Interviewer: We start with a 63-residue minibinder against an SDR family oxidoreductase from Actinomycetes.

The target: MKEHIVPNDARGELSGRRILVIGAASGIGEATAGLCRARGASVHTADLRPIPHGDVVDLLDARSVQDLVDRLDERWHALDGLAITTGTSHHGSITDTPSETWRSLLALNTAAPAETITRFLPLLERGDDPSIVTVASATGLRAYPDFAAYSASKAALIHWSRAAARELAPAGIRLNCVCPGPTDTPMLRNDVSGSTAALRSIATLTAQNRLGSPEEIAEPISFLLSPRASFITGAVLPVDGGESVRDGH

The starting design: GYEELLEIAKERYPGFSEEELKEIFAVLGKFTKKVKEADSLSRAELEHLVEMMPMITYLKGNN

Co-folded model of the target and the binder:
Amino acid sequence: MKEHIVPNDARGELSGRRILVIGAASGIGEATAGLCRARGASVHTADLRPIPHGDVVDLLDARSVQDLVDRLDERWHALDGLAITTGTSHHGSITDTPSETWRSLLALNTAAPAETITRFLPLLERGDDPSIVTVASATGLRAYPDFAAYSASKAALIHWSRAAARELAPAGIRLNCVCPGPTDTPMLRNDVSGSTAALRSIATLTAQNRLGSPEEIAEPISFLLSPRASFITGAVLPVDGGESVRDGH
Amino acid sequence: GYEELLEIAKERYPGFSEEELKEIFAVLGKFTKKVKEADSLSRAELEHLVEMMPMITYLKGNN
């Protein structure tokens, strides 16, 4: 893990904030953790996969999540920011999507983030200007054939995020949802075997005709976690290079 | 078949060479059997596969 050195206090916008990033082993979560550190936050990382200086957490296992809550309680007694960047995808027609796959997508992409946030609420209630960011997907905003179960799970997270933000506002806790489009991650590059043609094909999904970087997704997440976003709650923010509005569909 | 799949893709994505499209279909074949089963697909099914090509490539199956 590599820390950034911020040149002056304008880059310390997260100074003194205690931030947990779940899903931090790679991609958007890793970039979010790095950016938050570069802006002065104390960052705790967690992922299903082992990461240096972070914890292992399985969001489908209530004991695993409670162990993480207990670790954060021991470390900080409070939490100022929580970003949950976990999830998985699936491709299949509605007739070809097994019942267990359908249920697993809802469990991991919708229920697990929601339940995890709920378990962290006591720590967040003790935080200073506490803020939560969920990460859904542009596919939760725009329909695609052959992705009905996946996109539904992300749409459910989007709507849950809006309802939860309404409930949390009296407690002074903000909650916002970021909806990324196609993002150029090491995992994506491995999945396409390094094919630049495949990456160019994926880029055609966006109005900007390119993939976003993990850092481009991390920027709005970091902003929403900061006090600069103090009047932003219940927001659903596409960060998708125009994917969700590309054809007016 | 596969030759028809390539012709549909060339028409839909004129900015990609045939060599690039073959490379993309090799990647896509990791995520769906429809590429190798192209001989059993109707024209409409091939057109659908080509239309969804970028999205399937991006979001890959859950196993």

How does it sit?

Designer: Binder helix 4 lies against target residues including F147, I202 and L205. Helix 2 and the preceding loop follow the target from D191 to T204. All structures and outcomes here are computed rather than measured, with each effect judged by comparing the scores of predicted interfaces.

Interviewer: What does V27E/N62E do?

Designer: Binder V27, in helix 2, rests on target V192 and A198, while loop residue N62 grazes target H90. The variant ranks about level, so the start remains the working design. E27 adds target S195 and E62 brushes H91, apparently to little effect.

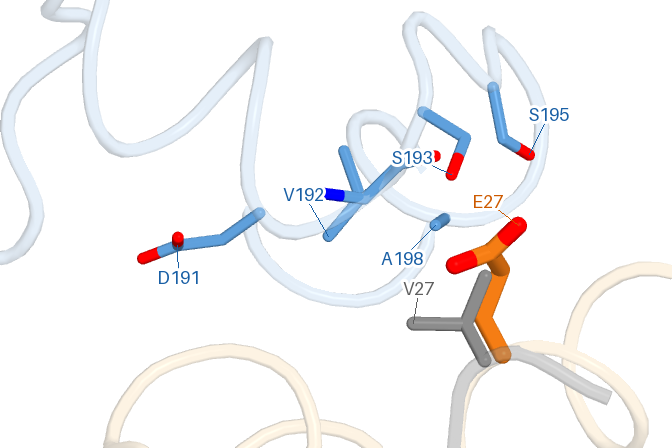
V27E beside target V192, S195 and A198, with the old side chain gray, the new one orange and the target blue. These views use one predicted model apiece and draw its polar contacts as dashes; the description keeps to bonds found in a majority of the models.

Interviewer: And I24W?

Designer: I24, also in helix 2, touches target A197 and S201. Predicted binding is essentially unchanged, and isoleucine stays. Tryptophan hydrogen-bonds to S201 but leaves A197, and contacts shift elsewhere, so gains and losses may cancel.

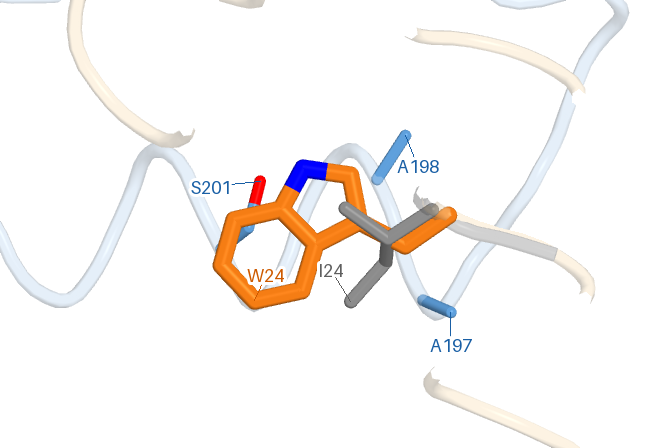
I24W with target A197, A198 and S201.

Interviewer: What about F16Q, in the loop before that helix?

Designer: Binder F16 lies against target R200, S201 and T204. The score is about the same, and the change is not kept. Glutamine retains S201 and hydrogen-bonds to the target's A197 backbone, which may compensate for the missing ring.

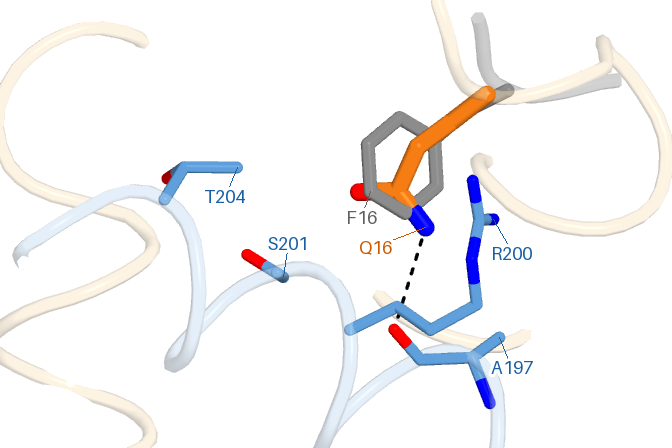
F16Q with target A197, R200, S201 and T204.

Interviewer: How does nearby Y13W fare?

Designer: Binder Y13 has no consistent target contact. This variant ranks higher and becomes the working design. W13 meets target T204, probably because its larger ring system spans a gap that tyrosine leaves open.

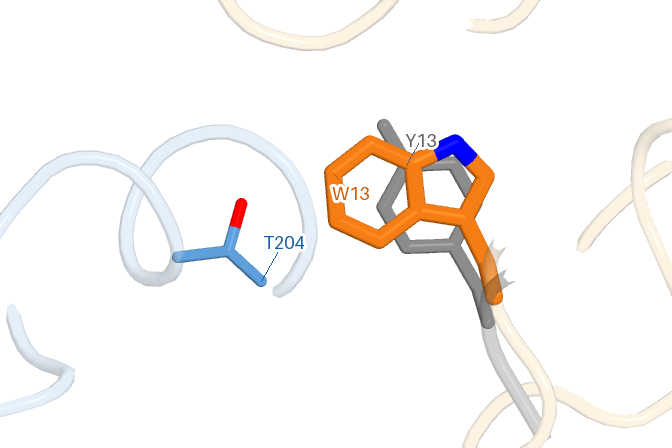
Y13W beside target T204.

Interviewer: What happens with K30N?

Designer: K30, in helix 2, hydrogen-bonds to target S193. The variant is predicted to bind more weakly, so lysine stays. Asparagine makes no lasting contact and is probably too short to reach. Binder I56 also loses target F147.

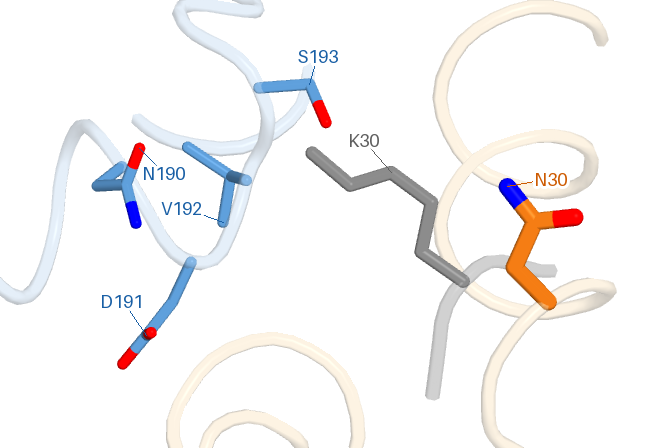
K30N near target D191, V192 and S193.

Interviewer: And F16Y?

Designer: It adds a hydroxyl to the ring lying on target R200, S201 and T204. The variant ranks far lower and is dropped. The binder cannot be placed reliably, so no contacts are available to explain why.

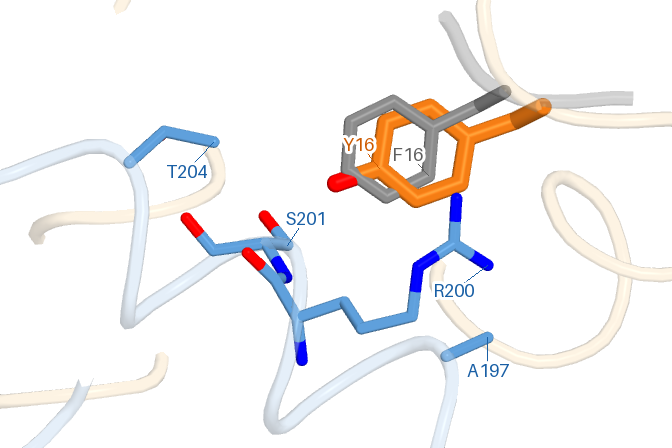
F16Y with target A197, R200, S201 and T204.

Interviewer: What does T57L/G61P do?

Designer: T57, in helix 4, touches target I202, and the backbone of loop residue G61 hydrogen-bonds to target D191. The pair is predicted to stabilize the complex and is carried forward. L57 covers target A198 as well as I202, while P61 trades the hydrogen bond for contact with target H91. Binder I24, V27 and I56 lose some packing. Leucine plausibly suits this nonpolar patch, and proline may stiffen the loop, but their contributions cannot be separated.

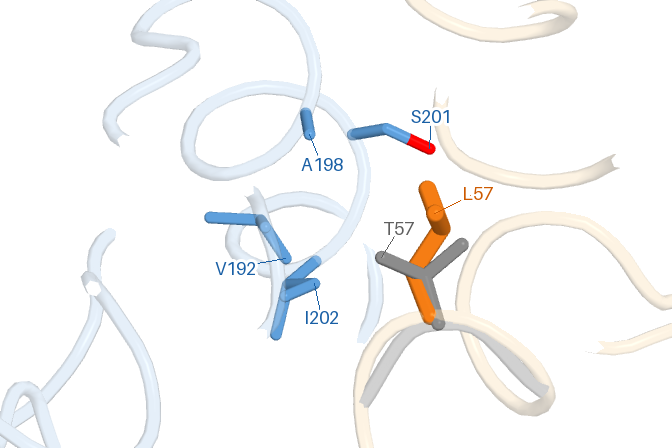
T57L among target V192, A198, S201 and I202.

Interviewer: How about F16Y/E20R?

Designer: Binder F16 leans on target R200, S201 and T204. E20, in helix 2, touches target A197 and forms a salt bridge with R200. By the score this variant is far inferior, and it is set aside. Its placement is uncertain. Arginine could repel R200, but tyrosine alone already carries a large penalty.

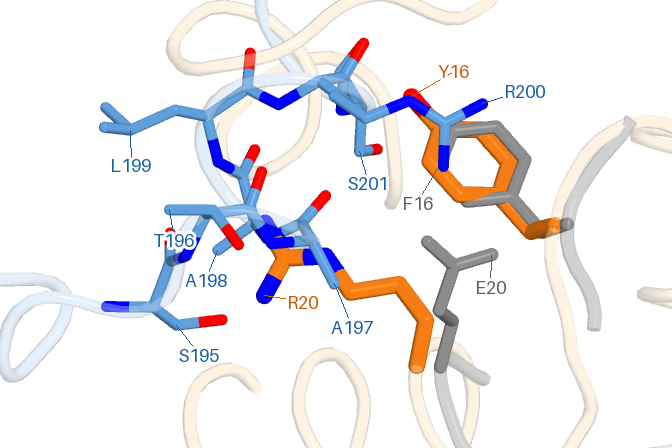
F16Y/E20R laid onto the earlier design's pose, near target A197, R200 and S201.

Interviewer: What about F16I?

Designer: A branched side chain replaces the ring against target R200, S201 and T204. Predicted binding weakens, so phenylalanine stays. Isoleucine holds no steady contact, suggesting that being hydrophobic is insufficient without suitable reach and shape.

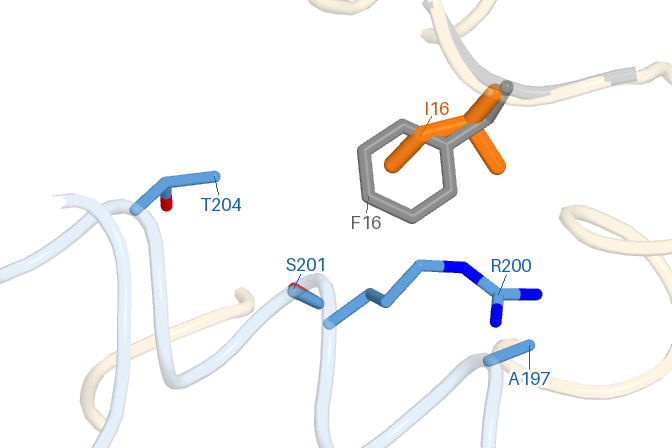
F16I with target A197, R200, S201 and T204.

Interviewer: And F16Y/I24Q?

Designer: Binder F16 has those same partners, while I24 now touches only target A197. The variant ranks far below the working design and is not kept. Both new residues hydrogen-bond to target S201, tyrosine through that residue's backbone. However, binder positions 13 and 16 lose target T204, and binder P54 and L59 lose packing on S201 and S89 respectively. Accommodating the new polar groups may disturb the wider fit.

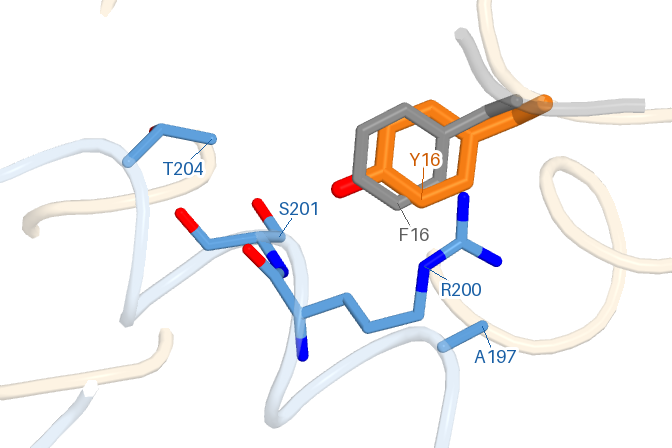
F16Y near target A197, R200, S201 and T204.

Interviewer: What happens with R12T/K60Y?

Designer: R12, in helix 1, hydrogen-bonds to target H249, and loop residue K60 forms a salt bridge with target D191. Together the changes are predicted to destabilize the complex, so neither is adopted. T12 loses contact, and Y60 only skims target S89 and D191. Either the lost polar interactions or the bulky tyrosine could be responsible.

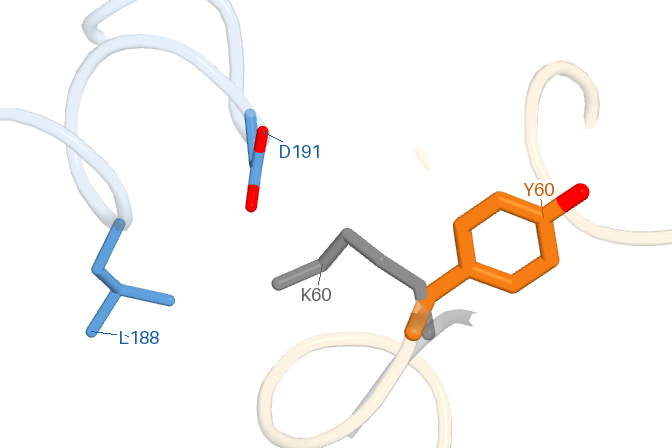
K60Y beside target L188 and D191.

Interviewer: How does F16R/F31M compare?

Designer: Binder F16 sits on target R200, S201 and T204, and F31, in helix 2, rests on target D191. Predicted binding is much weaker, leaving the working design unchanged. R16 retains only S201, M31 moves to target V192, and binder G15 loses its backbone hydrogen bond to R200. A positive charge beside R200 may be unfavorable, though methionine could share the blame.

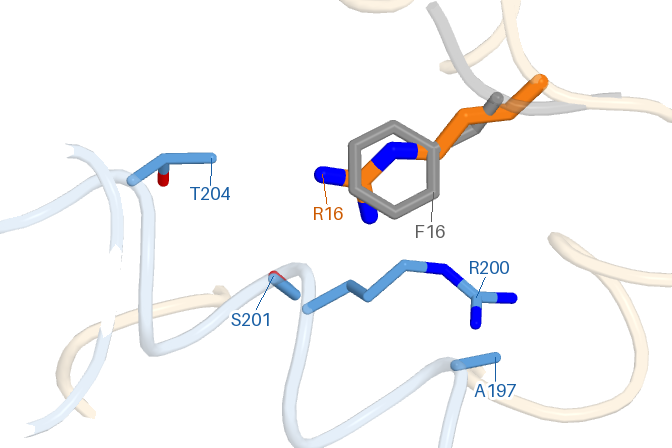
F16R with target A197, R200, S201 and T204.

Interviewer: What about K60G?

Designer: It removes the binder side chain that pairs with target D191. The variant is predicted to bind more tightly and becomes the working design. G60 lightly touches target H91 and F147, while binder P61 now settles against D191. Glycine may let the loop adopt a shape worth more than the salt bridge.

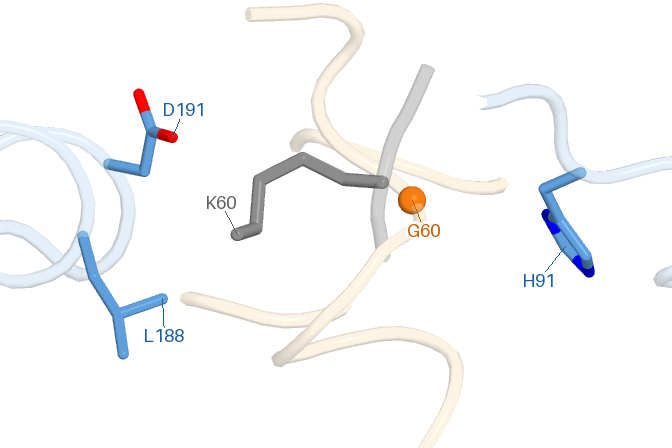
K60G among target H91, L188 and D191.

Interviewer: And F16L?

Designer: In this working design, F16 contacts target R200 and S201. Leucine ranks lower and is not retained. It only brushes those residues, probably fitting them less closely than the flat ring does.

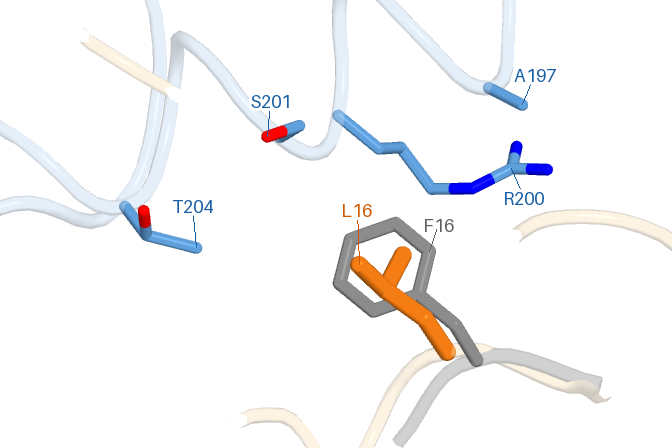
F16L with target A197, R200, S201 and T204.

Interviewer: What does F31R/E51W do?

Designer: Binder F31 rests on target D191, and E51, in helix 4, grazes target G248. The pair is inferior by the score and is left out. R31 keeps D191 and hydrogen-bonds to its backbone, while W51 lies against target G248 and H249. These added contacts do not explain the decline.

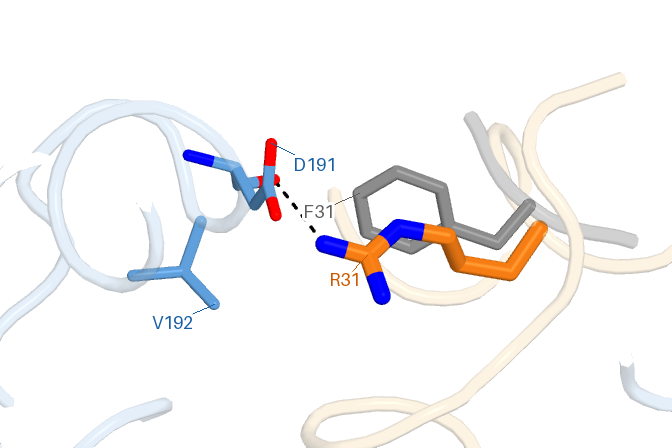
F31R beside target D191 and V192.

Interviewer: Which design comes out best overall?

Designer: The one carrying Y13W/T57L/K60G/G61P, which ranks far above the start and has a confidently predicted interface.

Its sequence: GYEELLEIAKERWPGFSEEELKEIFAVLGKFTKKVKEADSLSRAELEHLVEMMPMILYLGPNN

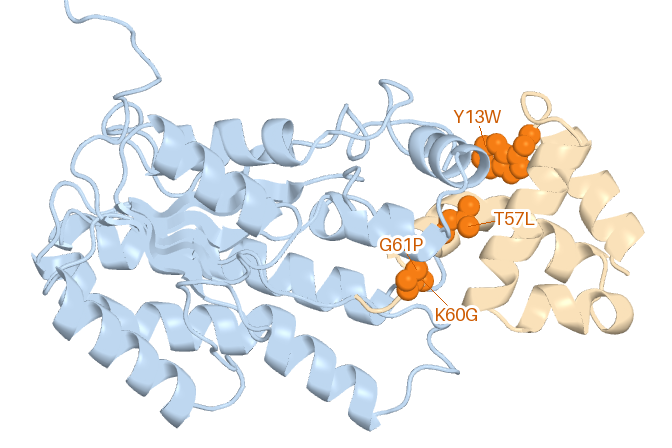
The whole final complex, with the target pale blue, the binder pale orange and side chains that differ from the start as orange spheres.

Interviewer: So what does this target want from a binder?

Designer: The predictions favor a largely nonpolar face on helix 4. Binder M52, M55 and L59 gather around target F147, P54 and Y58 meet target L205, and L57 covers target A198 and I202. Binder H48, Y58 and L59 add hydrogen bonds to target D146, G181 and S89 respectively. Of these positions only 57 is varied, so the case for the others rests on modelled contacts. After the helix, glycine at 60 is favored beside proline at 61.

Along helix 2, the favored design pairs an acidic E20 with target R200, extends a long hydrogen-bond donor, K30, to target S193, and keeps F31 against target D191. In the preceding loop, the predictions prefer a large aromatic at 13 to reach target T204, and phenylalanine at 16. Glutamine holds level at 16 in the starting design, but isoleucine, leucine and especially tyrosine are changes to avoid, as are the pairs that put arginine near target R200. Extra hydrogen bonds or contacts alone do not ensure tighter predicted binding.